# Variants of a minibinder against a Buchnera photolyase domain

The starting design is a helical minibinder of 73 residues that lays its first and third helices against the photolyase/cryptochrome alpha/beta domain of deoxyribodipyrimidine photo-lyase from Buchnera aphidicola subsp. Baizongia pistaciae. Every structure and every effect on binding described here is computed by a predictive model, and none is measured.

Target sequence: NVNLMWFRNDLRLSDNSALHFSCRNNASTVLALFIATPKQWERHCLAPKKKMLIYKNIVALKKKITELGIIFYYYESTDYLESTNYIIEFCKIHKVTSIFFNLEYEFYERQRDKIIKKKLKKNNIIINCFHDSVL

Starting binder sequence: QEAIRQSQEALEALVQFVELVDRYEAASPGERARILPRMRRLIDARFKYRNSEAGRQELEQYVKELAAALAAQ

The two are predicted to dock like this:
Amino acid sequence: NVNLMWFRNDLRLSDNSALHFSCRNNASTVLALFIATPKQWERHCLAPKKKMLIYKNIVALKKKITELGIIFYYYESTDYLESTNYIIEFCKIHKVTSIFFNLEYEFYERQRDKIIKKKLKKNNIIINCFHDSVL
Amino acid sequence: QEAIRQSQEALEALVQFVELVDRYEAASPGERARILPRMRRLIDARFKYRNSEAGRQELEQYVKELAAALAAQ
């Protein structure tokens, strides 16, 4: 089995329910993915220093994830629609059987997640969502 | 397959850029002035690909703000 940990705003190893459960079965291969959508960051009017903090967190996470033996994948997407298409193709190429992510509660992110859940179900990928109290 | 290759290239470039940012933050004002052109060259060399245009502009704006802050000292 191949488990995909899909990181969004939860760029941390500690106190991360989706990551924990994605790694629980030692027989499963675990892949990690983060998809940057800088245009969405512009839509939220994030200052350049805050956007740089996101990039710093991605790089720090990549280093820590690699130390655990998990391959970290990164994609820079133009928008959430392309992100959903990319995830489906990623899952097909890497033969992902289960995806893990922590729920997000903002409007645009919930809309993105509704679309991707529908596509994942059509492709017989098991979806594992978690309520995570830390952003 | 090409999207996956482009993703790996983008991550490698981002790692290099963040390393320059870390060096900049630890550096003296004189060394900071020497690091800024390196940041600009890296953006030009490795962040020009189409899917990273918004990301490239973002890095350019960050460097512009660093330069302005350095000049204000």

Helix 1 supplies most of the interface. Near its start, binder Ile4 rests on target Ile93, and binder Ser7 hydrogen bonds to the backbone of target Tyr74, in a strand. The binder's Ala10, Leu11, Leu14, Val15, Phe17, Val18 and Val21 then form a nonpolar stripe, running from that strand along the target helix that carries Met52, Tyr55 and Val59. Binder Glu25 ends the stripe with a salt bridge to target Lys56. From helix 3, binder Glu58 pairs with target Lys51, binder Leu59 meets target Tyr55, and binder Gln61, Tyr62 and Glu65 gather around target Pro48.

All changes are in the binder. Each candidate is built on the running best, initially the starting design, and compared with it.

1. Val18Tyr is computed to be unfavorable. The valine, in the helix 1 stripe, fits among target Tyr55, Lys56 and Val59. The tyrosine lies against target Met52 and Tyr55, and the binder adopts a different pose, suggesting that the original site has no room for a ring.

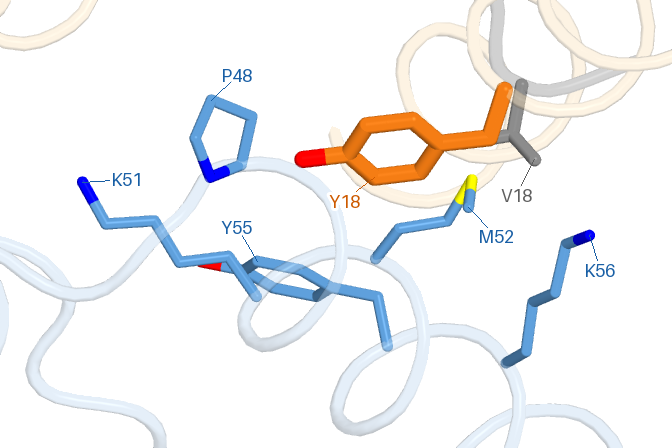
Val18Tyr with target Pro48, Lys51, Met52, Tyr55 and Lys56, showing the old side chain in gray, the new one in orange and target residues in blue. In every panel, a dashed line is a polar contact in that particular model; a bond that most other predictions lack is treated as absent in the text.

2. Ser7Leu + Tyr62Leu is predicted to be strongly deleterious. One change removes the hydroxyl that bonds to the target's Tyr74 backbone, and the other removes the ring covering target Pro48, Lys49 and Met52. The model can no longer place the binder reliably, so there are no new contacts to interpret, and either loss could be responsible.

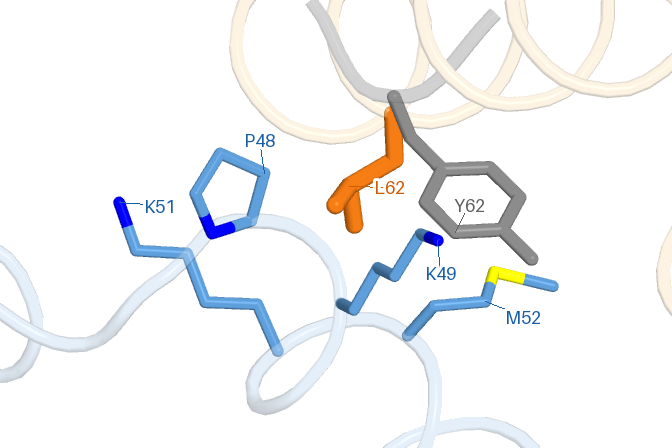
Tyr62Leu with target Pro48, Lys49, Lys51 and Met52.

3. With Phe17Thr, the design is less likely to bind, by the model. The phenylalanine in helix 1 leans on target Met52, whereas threonine makes no lasting contact. Aromatic rings pair well with methionine, and losing that packing apparently outweighs new salt bridges to target Lys56 and Lys63.

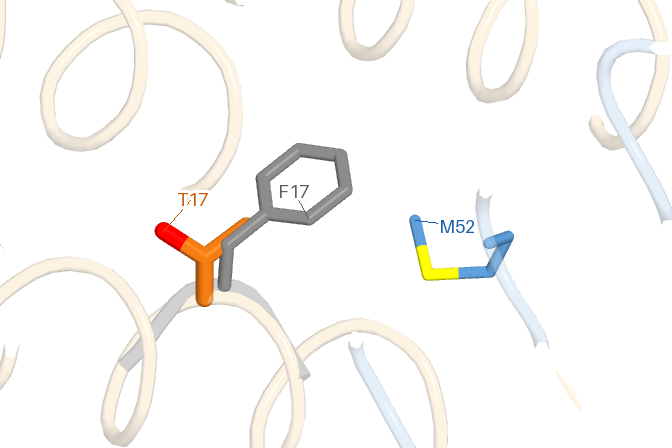
Phe17Thr with target Met52.

4. Glu65Asp is predicted to be neutral. The shorter acid in helix 3 lets go of target Pro48, so that contact seems to matter little. On helix 1, binder Ser7 loses its bond to the target strand while binder Gln8 gains bonds to the backbone of target Phe72 and Tyr74.

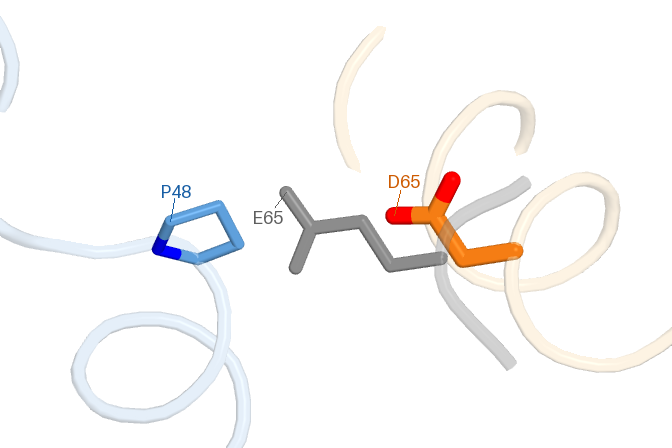
Glu65Asp with target Pro48.

5. Ser7Asn leaves predicted binding about the same. The asparagine stays against target Tyr75 but moves its hydrogen bond from the backbone of target Tyr74 to that of Glu76. Binder Gln8 again engages the strand, which seems to accept more than one arrangement of polar partners.

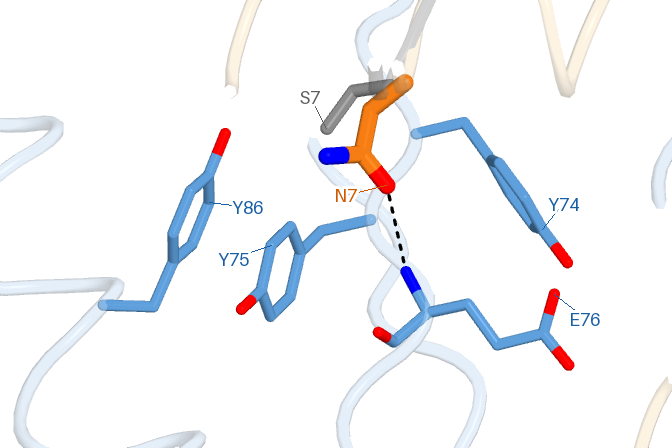
Ser7Asn with target Tyr74, Tyr75, Glu76 and Tyr86.

6. For Ala3Ile + Val15Phe, the predicted effect is negligible. Both helix 1 side chains reach farther. The isoleucine meets target Tyr86, Glu89 and Ile93, where alanine only grazed the surface, and the phenylalanine adds target Lys62 and Lys63 to the contact with Val59. Covering more surface brings no evident reward here.

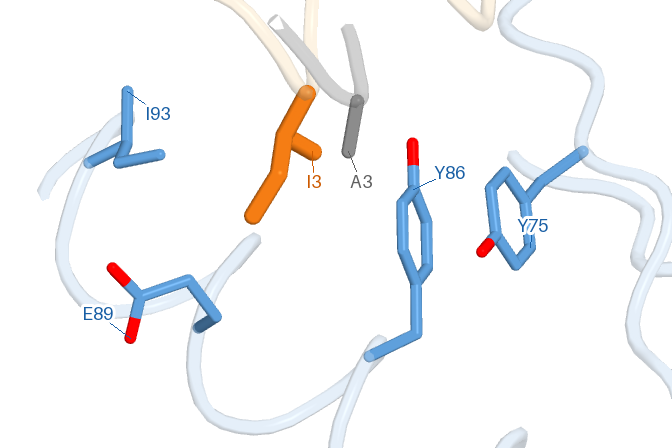
Ala3Ile with target Tyr75, Tyr86, Glu89 and Ile93.

7. Asn51Ala + Gln61Leu is computed to be neutral. Binder position 51, in the loop before helix 3, only brushes the region of target Glu76 with either residue, and the leucine sits on target Pro48 as the glutamine did. Neither amide appears important in this setting.

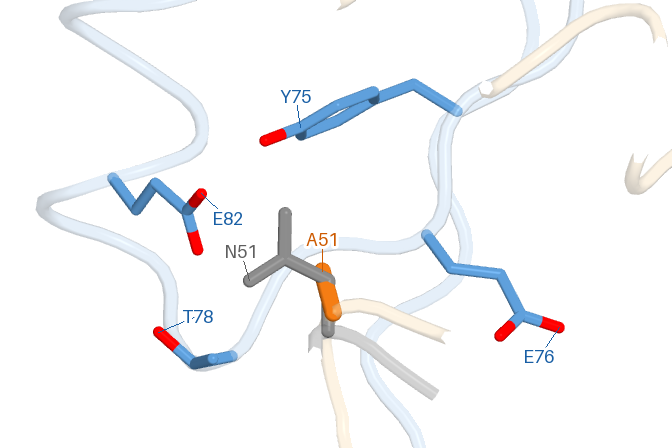
Asn51Ala with target Tyr75, Glu76, Thr78 and Glu82.

8. Ile4Tyr makes the design neither more nor less likely to bind, by the model. The ring keeps the contact with target Ile93 and adds Tyr86, but binder Leu11 and Leu14 lose their respective contacts with target Phe72 and Tyr74. Gains and losses may cancel. The starting design remains the running best.

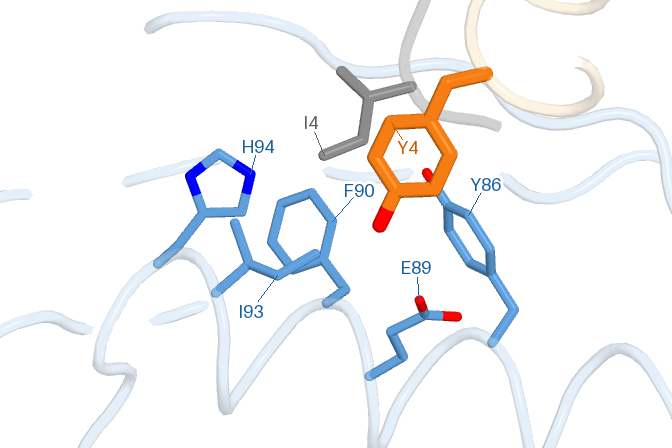
Ile4Tyr with target Tyr86, Glu89, Phe90, Ile93 and His94.

9. Glu58Val + Glu65Asn is computed to be favorable. In helix 3, the valine gives up the salt bridge to target Lys51 but still packs against that lysine and now also against target Tyr55. The asparagine hardly reaches target Pro48, and binder Asn51 and Ser52 gain hydrogen bonds to target Glu76. Nonpolar packing may seat the helix better, though the two changes cannot be credited separately. Both are carried forward.

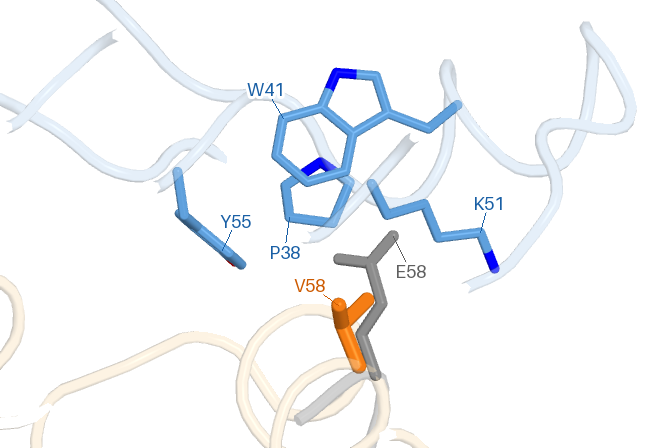
Glu58Val with target Pro38, Trp41, Lys51 and Tyr55.

10. Arg38Gln + Ser52Asp has essentially no predicted effect. Binder position 38, on helix 2, makes no stable target contact either way. In the loop, the aspartate trades the serine's hydrogen bonds to target Glu76 for contacts with target Pro38, Ser77 and Thr78, apparently an even exchange.

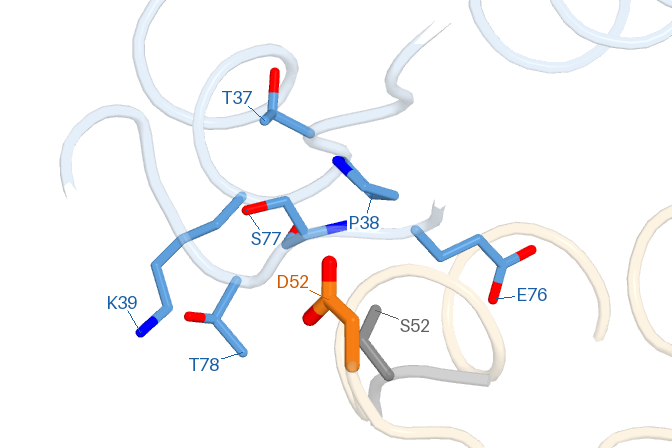
Ser52Asp with target Pro38, Glu76, Ser77 and Thr78.

11. Gly55Ser is predicted to be beneficial. The glycine, early in helix 3, only skims the target. Serine packs against target Tyr55, hydrogen bonds to both that tyrosine and target Glu76, and also bonds to the glutamate through its backbone, as binder Ala54 now does. A small hydroxyl bridging two target residues plausibly holds the start of the helix where its free backbone NH groups can meet the carboxylate. This candidate becomes the running best.

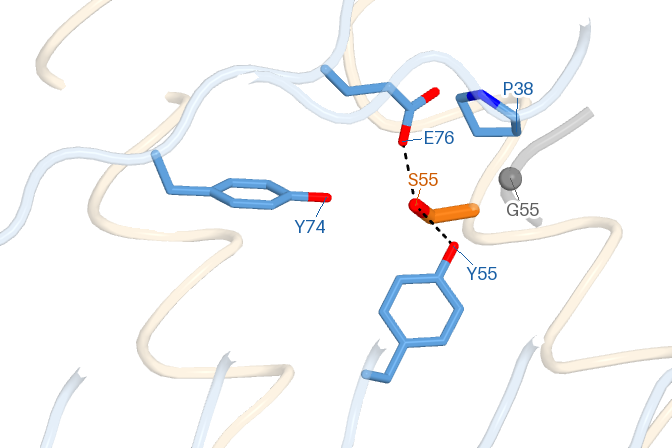
Gly55Ser with target Pro38, Tyr55, Tyr74 and Glu76.

12. Gln1Ser + Ser52Ala comes out neutral in the prediction. Shortening the first residue loosens its contact with target Ile93, while binder position 52 stays at the fringe of target Glu76. Neither original side chain seems to contribute much, and the running best is unchanged.

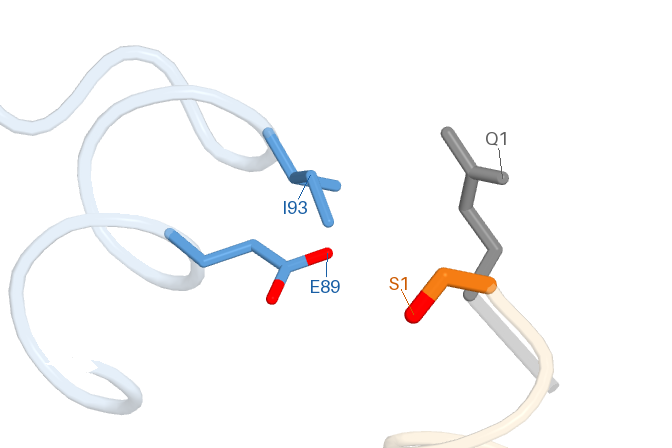
Gln1Ser with target Glu89 and Ile93.

13. The predicted effect of Glu12Asn + Leu14Val is negative. Asparagine cannot keep the glutamate's salt bridge from helix 1 to target Lys62. Valine still touches target Tyr55 and Tyr74, but may fill the space between them less well than leucine. The cost could come from the lost charge, the lost bulk or both.

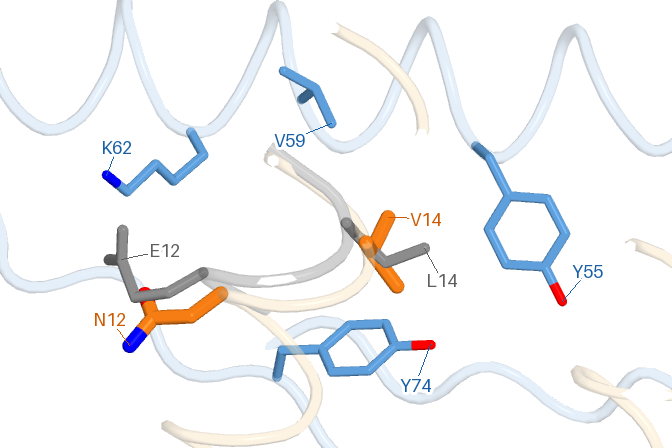
Leu14Val and Glu12Asn with target Tyr55, Val59, Lys62 and Tyr74.

14. Val15Ile + Val58Glu is predicted to be neutral. The isoleucine keeps target Val59 and adds target Lys62. The restored glutamate regains its salt bridge to target Lys51, but leaves target Tyr55 and comes near the like charge of target Glu42. Either the two changes offset each other, or valine at binder position 58 matters less than candidate 9 might suggest.

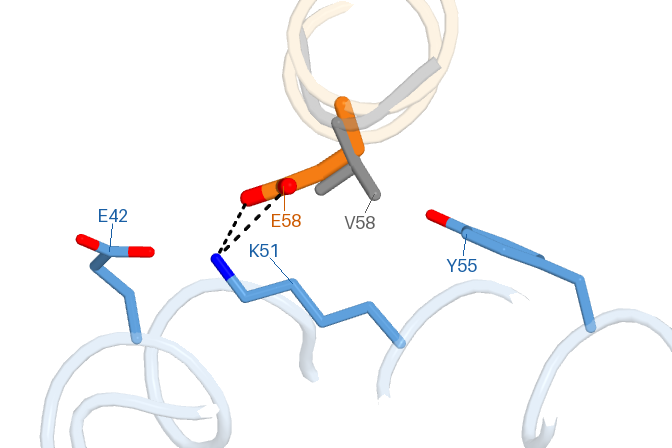
Val58Glu with target Glu42, Lys51 and Tyr55.

15. By the model, Gln8Leu + Glu53His makes binding less likely. Leucine still lies on target Tyr73 but has no amide to bond with the backbone of target Phe72 and Tyr74. At the start of helix 3, the histidine loses the backbone hydrogen bond to target Glu76. Two polar links go at once, and either could account for the result.

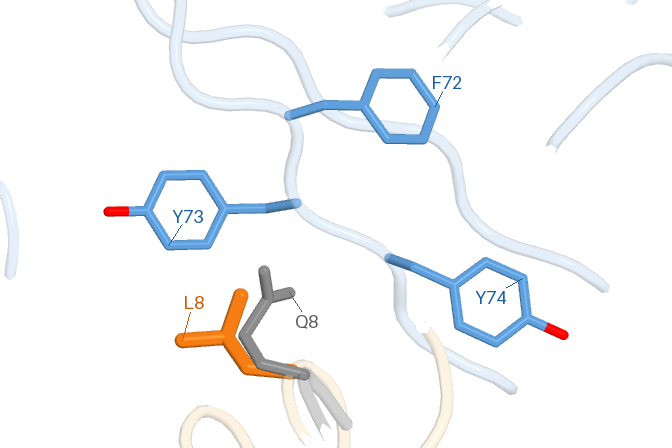
Gln8Leu with target Phe72, Tyr73 and Tyr74.

16. Gln1Ser + Ser55Glu is computed to be highly unfavorable. The glutamate keeps a hydrogen bond to target Tyr55, reaches target Pro38 and Trp41, and pairs with target Lys51, but the serine's bonds to target Glu76 are gone. Binder positions 1 and 4 also slip from target Ile93. Since Gln1Ser is tolerated in candidate 12, the likelier cause is a long acidic side chain at a site beside the target's own carboxylate.

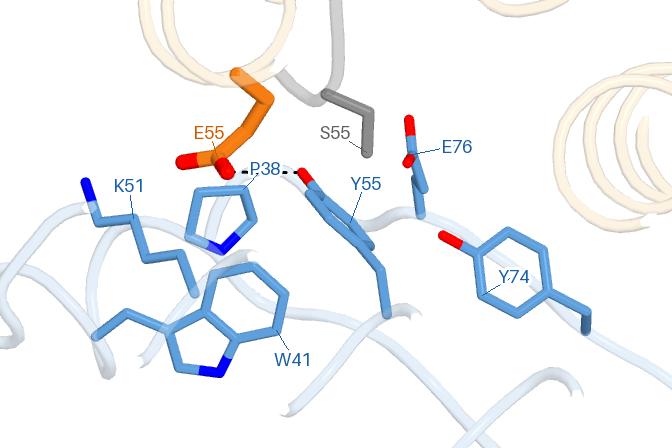
Ser55Glu with target Pro38, Trp41, Lys51, Tyr55 and Glu76.

17. Ala54Pro is predicted to be deleterious. Proline keeps the alanine's contact with target Pro38 and adds target Lys39, but the backbone hydrogen bond to target Glu76 disappears, as do distant contacts with target Ile93. Proline often suits the first turn of a helix, yet it has no backbone NH, and here that group probably serves the interface.

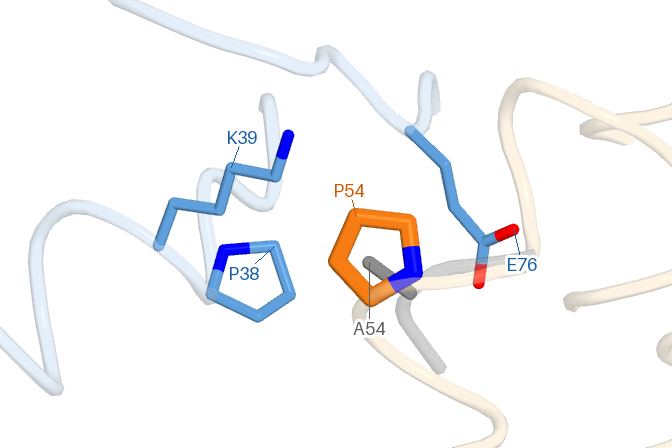
Ala54Pro with target Pro38, Lys39 and Glu76.

18. For Gln1Ser + Ala10Thr, the predicted effect is positive. The serine largely withdraws from target Ile93, and the threonine in helix 1 just grazes target Tyr74, which the alanine in the running best does not steadily touch. These contacts do not explain the gain. Candidate 12 points tentatively to the threonine, but neither change is tested alone. Both are carried forward.

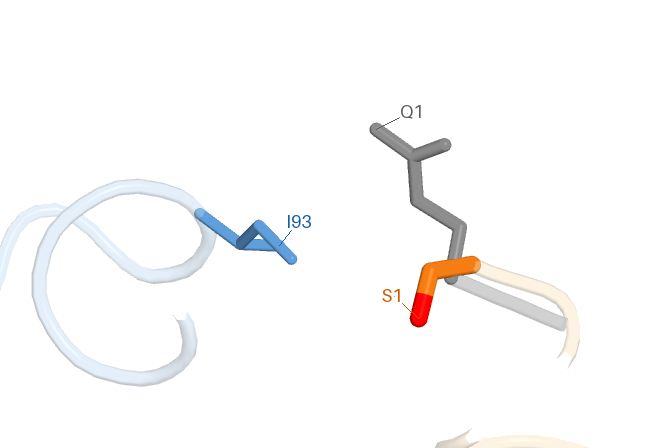
Gln1Ser with target Ile93.

19. Thr10Val is computed to make no appreciable difference. Valine has nearly the same shape as threonine and makes the same glancing contact with target Tyr74, so the hydroxyl appears dispensable. The running best keeps its threonine.

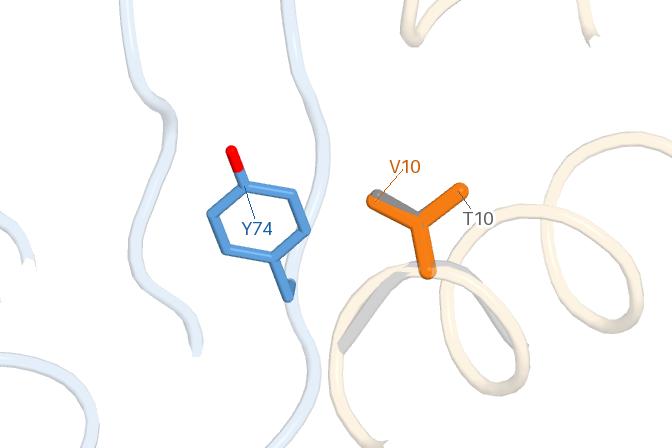
Thr10Val with target Tyr74.

The best design overall is candidate 18, which carries Gln1Ser + Ala10Thr + Gly55Ser + Glu58Val + Glu65Asn. By the model, it is far more likely to bind than the starting design, and its interface is predicted with confidence.

Final binder sequence: SEAIRQSQETLEALVQFVELVDRYEAASPGERARILPRMRRLIDARFKYRNSEASRQVLEQYVKNLAAALAAQ

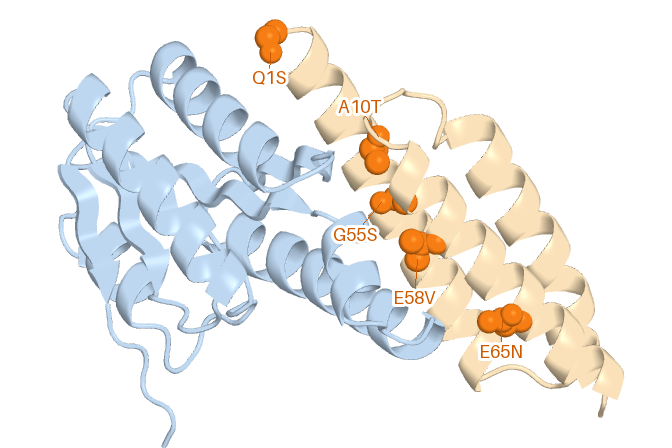
The final complex, with the target in pale blue, the binder in pale orange and the side chains that differ from the start as orange spheres.

For this target, the predictions favor a nonpolar helical face over target Met52, Tyr55, Val59 and Tyr74. Binder Leu11, Leu14, Val15, Phe17, Val18 and Val21 provide it, supported by Val58, Leu59 and Tyr62 on helix 3. Single changes argue for a large side chain such as phenylalanine at binder position 17 and a compact one at 18. The case for keeping binder Leu14 and Tyr62, or the salt bridge from binder Glu12, rests on paired changes and is less certain.

The predictions also favor two polar anchors along the target strand. The better supported is at target Glu76, which receives backbone hydrogen bonds from binder positions 53 to 55, with a serine at 55 linking it to target Tyr55. The other is a side chain that can bond to the backbone of target Phe72 and Tyr74, as binder Gln8 does.

The changes to avoid in the binder are a bulky ring at 18, a small polar residue at 17, proline at 54 and probably a long acid at 55, with some caution about leucine at 7 or 8. Extra bulk at binder positions 3, 4 and 15 is tolerated, but brings no predicted gain in the candidates tried.